Design review of a minibinder against an Actinomycetota transcriptional repressor

The target is a transcriptional repressor from Actinomycetota, possibly a single domain of it. Its binding site spans helices, strands and loops, and mixes aromatic side chains with several arginines.

Target sequence: MARPSHVRDAVREVIADSSRHDWSIDDLTAELAARGVAADFSSVFRALAFLEAEGAVSRVELGDGKARFEPTHGHHEHVRCESCGAVAAVPGCLLEAARPEVERQTGFSITGHSLLFTGLCSECAR

Starting binder, 90 residues: GEFDAKEVYDAIATGKGTAETAEKFLRSIKKEEREYLRENRREIREAKSKEEREELREEKEEFLEDMKAQVAWLRKQIKKLKKKEKRAAQ

All structures and effects on binding described here come from computational prediction rather than measurement. Each trial modifies the baseline, the best design up to that point, and substitutions carry forward only where stated.

Trial 1. Y9E replaces a helix 1 tyrosine that lies against target Ile25, Phe41, Phe45 and Ala67 and hydrogen-bonds to Arg59. With this substitution, the target is predicted to find the binder a far looser partner. No reliable binding arrangement emerges, probably because a charged carboxylate cannot replace a ring in this largely nonpolar patch.

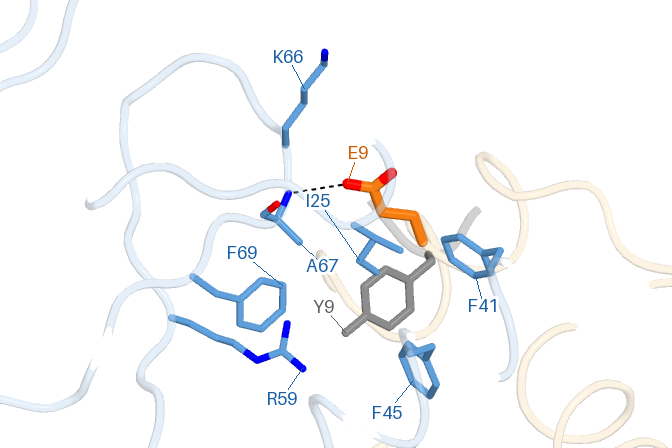
Y9E, with the old side chain gray, the new one orange, and target residues including Ile25, Phe41, Phe45 and Arg59 blue. Each close-up shows one of several predicted models, with close polar atoms joined by dashes; a bond that most other predictions lack is treated as absent in the text.

Trial 2. D10A+A69S changes binder Asp10, which touches target Lys66 and hydrogen-bonds to the Ala67 backbone, and binder Ala69, which meets target Ala49 from helix 3. Predicted affinity is far lower than the baseline's, and the binder cannot be placed with confidence. Alanine's inability to make that hydrogen bond may contribute, though the two effects are not separated.

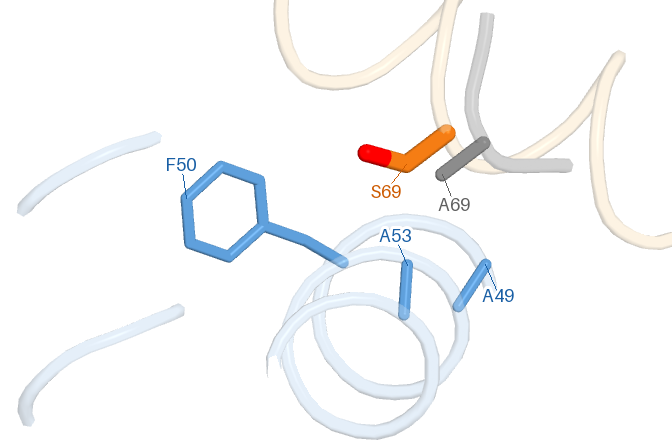
A69S beside target Ala49, Phe50 and Ala53.

Trial 3. K6R+Y9R+F25R alters binder Tyr9 along with Lys6, which pairs with target Asp26 and touches Phe41, and helix 2's Phe25, which contacts target Phe45. This sequence is expected to bind much more loosely. No dependable complex results, plausibly because two aromatic rings give way to positive charges at a nonpolar patch bordered by arginines.

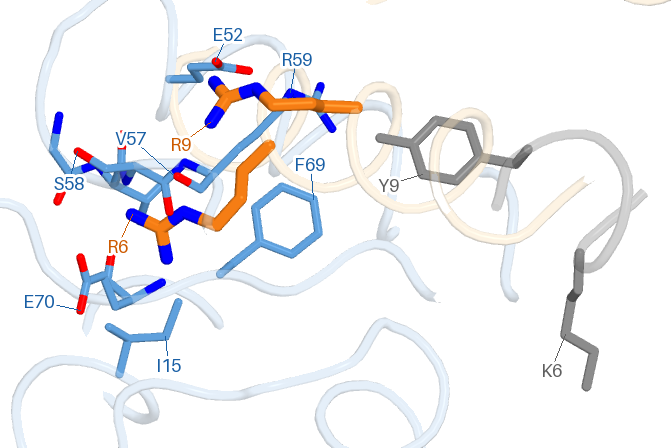
Y9R and K6R overlaid on the baseline's pose, with target residues including Glu52, Arg59 and Phe69.

Trial 4. Y9F+F63Y+D66G removes the binder's Tyr9 hydroxyl and changes two helix 3 residues resting on target Arg46, of which Asp66 also forms a salt bridge with target Arg8. The modelled variant is much less able to bind. Phe9 loses target Arg59 and Ala67, Tyr63 adds target Pro4, and Gly66 gives up the salt bridge. Lost polar contacts and a glycine-weakened helix could both be responsible.

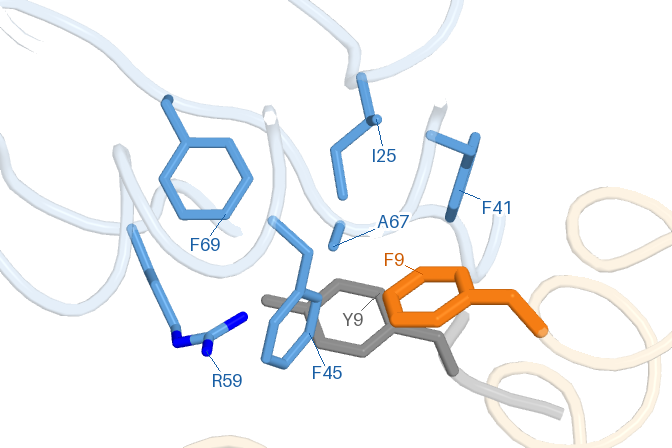
Y9F among target Ile25, Phe41, Phe45 and Arg59.

Trial 5. D10L+D66E changes the binder aspartates that engage the target's Ala67 backbone and Arg8. The predicted direction for binding is steeply downward. Glu66 keeps the salt bridge and adds target Pro4 and Phe50, but Leu10 makes no lasting contact, and binder Ala13 leaves target Ala67. Release of that target loop seems the likelier cause.

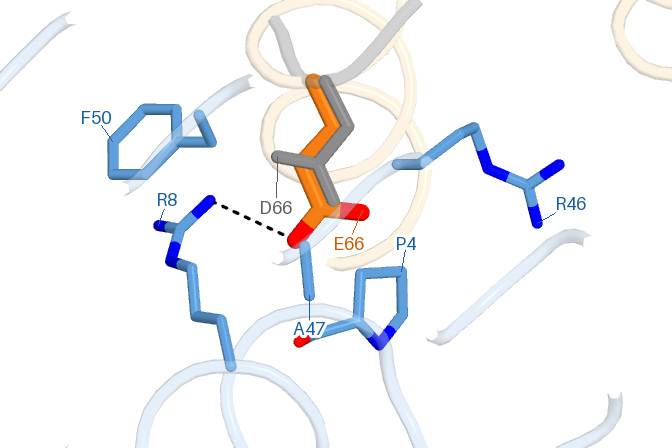
D66E near target Pro4, Arg8, Arg46 and Phe50.

Trial 6. K6Q+W73R replaces the binder lysine paired with target Asp26 and the helix 3 tryptophan lying against target Arg59. Together they strongly disfavor binding in the prediction, and no convincing arrangement is found. Gln6 cannot form a salt bridge and Arg73 may repel target Arg59, so either could be the cause.

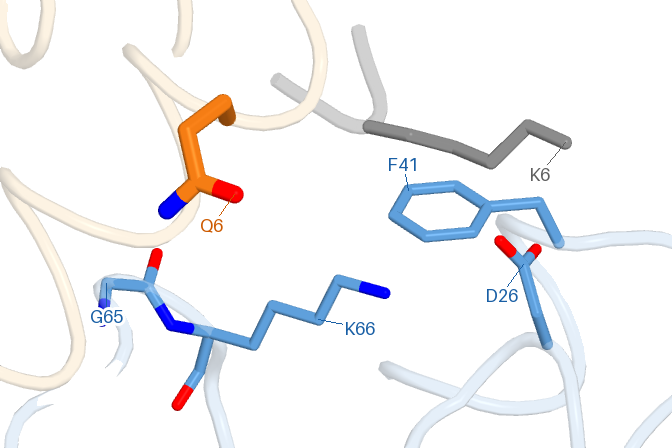
K6Q overlaid on the baseline's pose, with target Asp26, Phe41, Gly65 and Lys66.

Trial 7. D10M changes only the binder aspartate that contacts the target's Lys66 and Ala67 loop. The target is expected to find this variant a looser partner. Met10 merely grazes target Ala67, and binder Ala13 loses its contact there, suggesting that nonpolar bulk does not make up for the hydrogen bond.

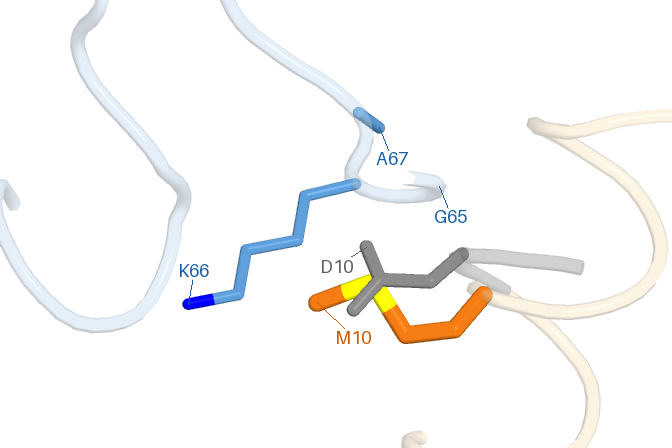
D10M beside target Gly65, Lys66 and Ala67.

Trial 8. K6R+E55R changes binder Lys6, at target Asp26 and Phe41, and helix 3's Glu55, which only brushes target Arg3. Computed affinity appears about the same as the baseline's. Arg6 preserves the salt bridge and ring contact while Arg55 stays peripheral, so either positive side chain seems acceptable at position 6.

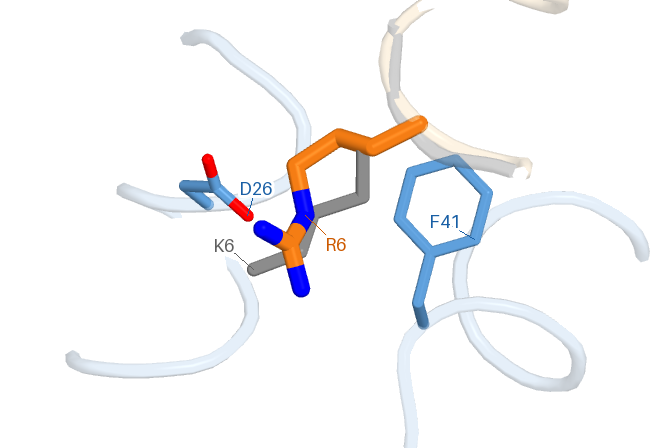
K6R with target Asp26 and Phe41.

Trial 9. I29V+E62D+F63E alters binder Ile29, marginally touching target Phe45; Glu62, engaging target Arg3, Pro4, Ser5 and Arg8; and Phe63, against target Arg46. This sequence is predicted to bind far more loosely. Val29 loses contact, Asp62 loses target Pro4 and the Ser5 backbone, and Glu63 pairs with target Arg46. The new salt bridge apparently cannot offset the lost ring and shortened side chains.

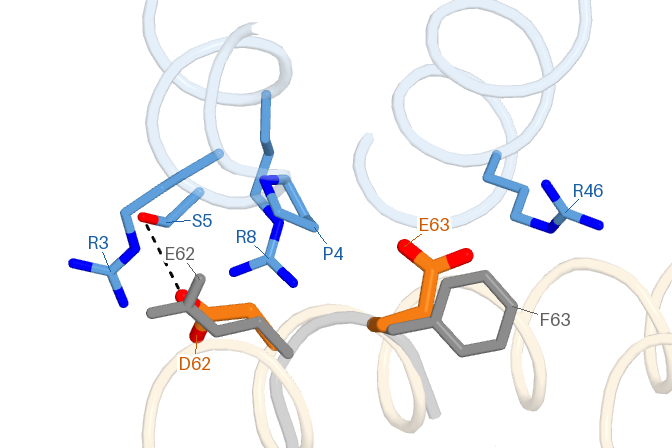
E62D and F63E near target Arg3, Pro4, Ser5, Arg8 and Arg46.

Trial 10. E32D+E59R shortens the helix 2 glutamate paired with target Arg46 and reverses a helix 3 charge beside target Arg3. The binder is expected to remain about as able to bind. Asp32 loses contact and Arg59 still touches target Arg3, which suggests that the salt bridge from position 32 is dispensable.

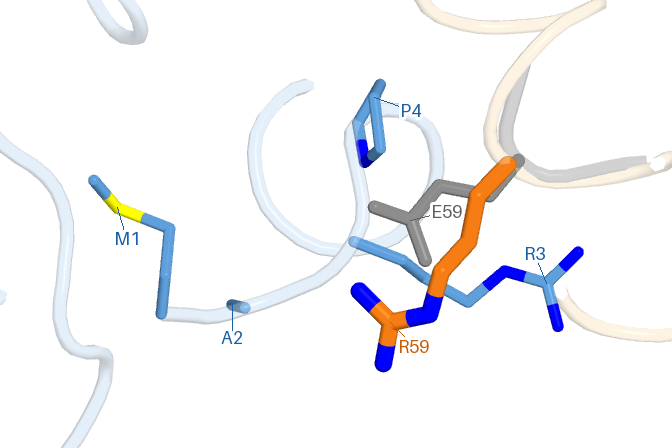
E59R beside target Met1, Ala2, Arg3 and Pro4.

Trial 11. E55A+D66I removes two binder acids, one skimming target Arg3 and the other paired with target Arg8. Predicted binding moves sharply downward. Ala55 has no stable contact, while Ile66 touches target Pro4, Arg46 and Phe50, and binder Glu62 loses two hydrogen bonds. Packing without a polar group may be insufficient at position 66.

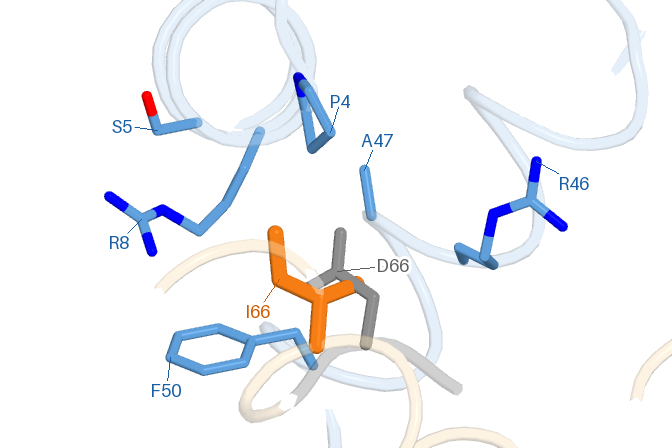
D66I among target Pro4, Arg8, Arg46 and Phe50.

Trial 12. K6F+I29L+E55M replaces the binder's partner for target Asp26 and two residues lightly touching target Phe45 and Arg3. The combination is computed to disfavor binding strongly. Phe6 lies against target Ile25, Asp26 and Phe41, Leu29 loses contact, and Met55 remains marginal. The missing salt bridge is a plausible cause, though it is not isolated.

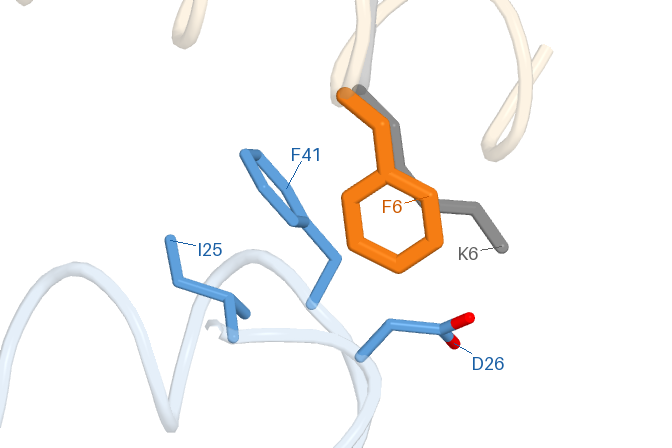
K6F with target Ile25, Asp26 and Phe41.

Trial 13. E58K+E59P+A69I changes three helix 3 residues: Glu58 pairs with target Arg3, Glu59 touches it, and Ala69 meets target Ala49. The target is predicted to find this a far looser partner. Lys58 loses the salt bridge, Pro59 keeps its contact, and Ile69 adds target Phe50 and Ala53. Contacts alone do not explain so large a drop; proline may distort the helix, or isoleucine may crowd the interface.

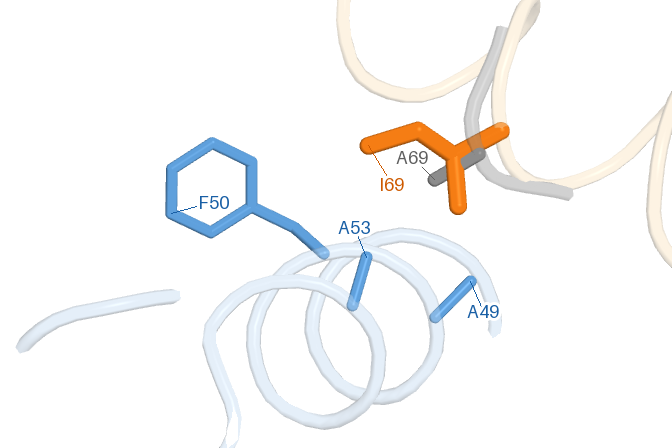
A69I against target Ala49, Phe50 and Ala53.

Trial 14. F25N replaces the helix 2 ring that rests on target Phe45. Modelled affinity is far below the baseline's. Asn25 makes no persistent target contact, and since this is a lone substitution, it points to a need for the ring, whether for packing against the target or for supporting the binder's fold.

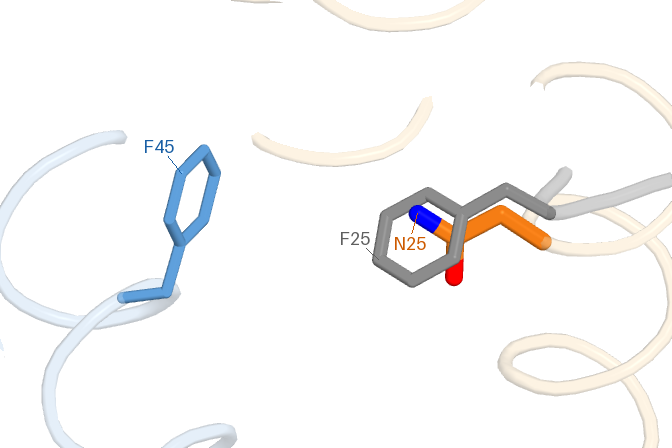
F25N beside target Phe45.

Trial 15. Q70M changes a helix 3 glutamine that also touches target Phe45. This sequence is predicted to bind more tightly and becomes the baseline. Met70 spans target Phe45, Arg46 and Ala49, while binder Met67 and Ala69 gain target Arg46 and Phe50, respectively. A flexible nonpolar chain probably suits this surface better than an amide, enough to outweigh two lost salt bridges to target Arg3.

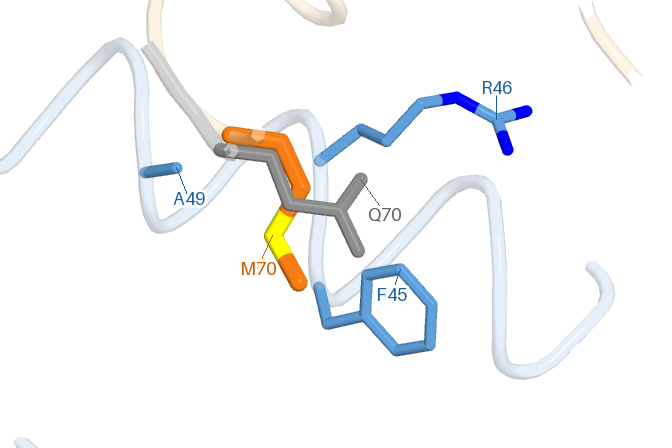
Q70M with target Phe45, Arg46 and Ala49.

Trial 16. E32D+E59D+E62N alters binder Glu32, paired with target Arg46; Glu59, now without a stable contact; and Glu62, whose backbone hydrogen-bonds to target Arg8. The variant is expected to be better able to bind, and all three substitutions join the baseline. Asp32 loses contact, Asp59 pairs with target Arg3 and touches Pro4, and Asn62 touches target Ser5 and adds a hydrogen bond to Arg8. Binder Glu55 and Glu58 also pair with target Arg3, so a better fit to the target's N-terminus may explain the gain.

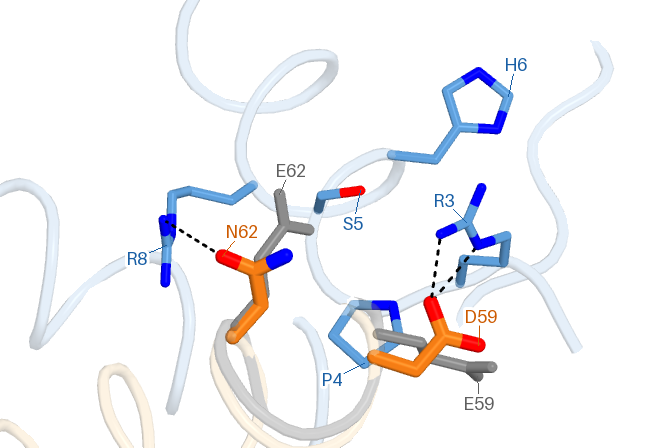
E62N and E59D near target Arg3, Pro4, Ser5 and Arg8.

Trial 17. D10N+D66Q puts amides in place of the binder acids that engage the target's Ala67 backbone and Arg8. The predicted direction for binding is upward, and both carry forward. Asn10 keeps its loop contacts. Gln66 hydrogen-bonds to the target's Pro4 backbone and lies against Pro4, Arg46 and Phe50. These contacts may outweigh the loss of salt bridges to target Arg8 from positions 65 and 66, although neither substitution is tested alone.

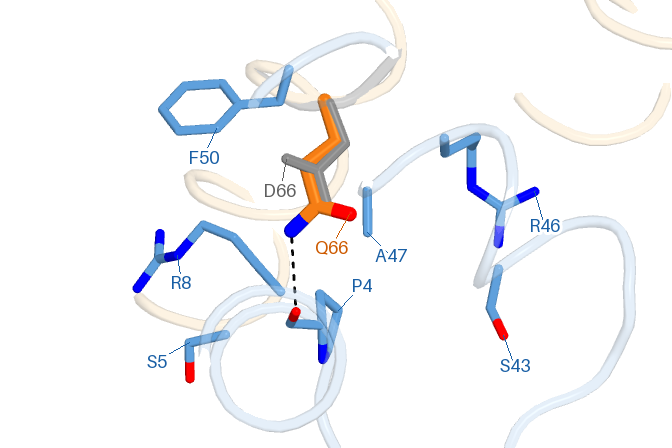
D66Q among target Pro4, Arg8, Arg46 and Phe50.

Trial 18. N10G removes the binder side chain that touches target Lys66 and hydrogen-bonds to the Ala67 backbone. It is predicted to disfavor binding strongly. Gly10 only skims target Gly65, and binder Ala13, Ile29 and Met70 each lose a contact. Losing the hydrogen bond, perhaps along with some helix stability, probably shifts the wider interface.

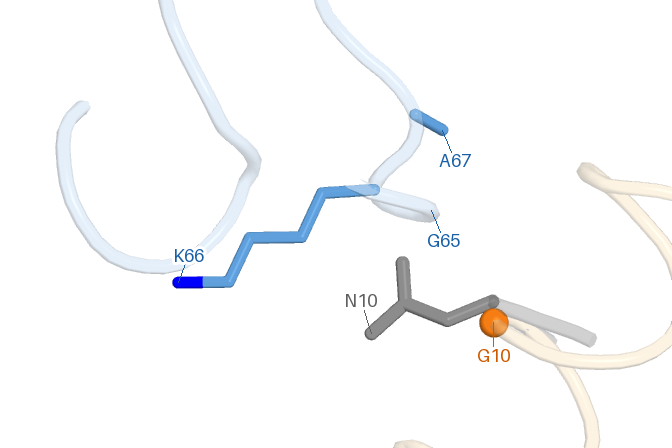
N10G beside target Gly65, Lys66 and Ala67.

The best design overall is that of trial 17, carrying D10N+E32D+E59D+E62N+D66Q+Q70M. Its interface is confidently modelled, and its predicted binding is far better than the starting binder's.

Final sequence: GEFDAKEVYNAIATGKGTAETAEKFLRSIKKDEREYLRENRREIREAKSKEEREELREDKENFLEQMKAMVAWLRKQIKKLKKKEKRAAQ

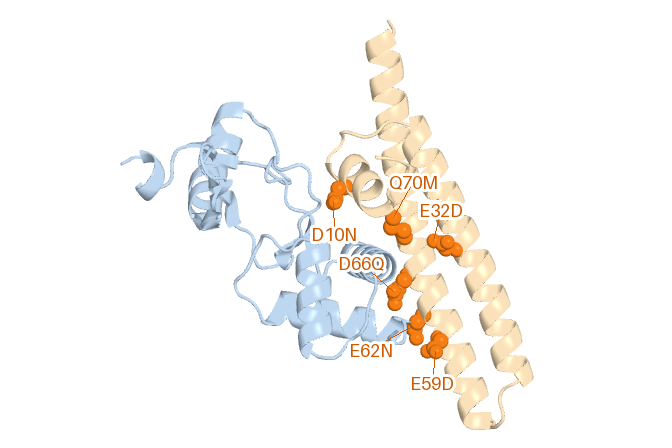
The final complex, with the target pale blue, the binder pale orange, and side chains that differ from the start as orange spheres.

The predictions favor a binder that covers the target's nonpolar patch around Phe41 and Phe45, using Tyr9, Phe25 and Met70, and that hydrogen-bonds to the target's Ala67 backbone through Asn or Asp at position 10. Single substitutions support the importance of all four positions. On the weaker evidence of combined substitutions, they favor Lys or Arg at position 6 opposite target Asp26, and binder Asp59, Asn62 and Gln66 along the target's stretch from Arg3 to Arg8. Binder Phe63, Ala69 and Trp73 are reasonable to retain, having changed only in combinations that fare badly, while the salt bridge from position 32 appears optional.

The predictions disfavor charge at position 9, a small polar residue at 25, and glycine or nonpolar side chains at 10. Less certainly, they disfavor a neutral residue at 6 and glycine or proline within helix 3. Although the site is rich in arginine, they favor well-placed hydrogen bonds and nonpolar packing over simply adding negative charge.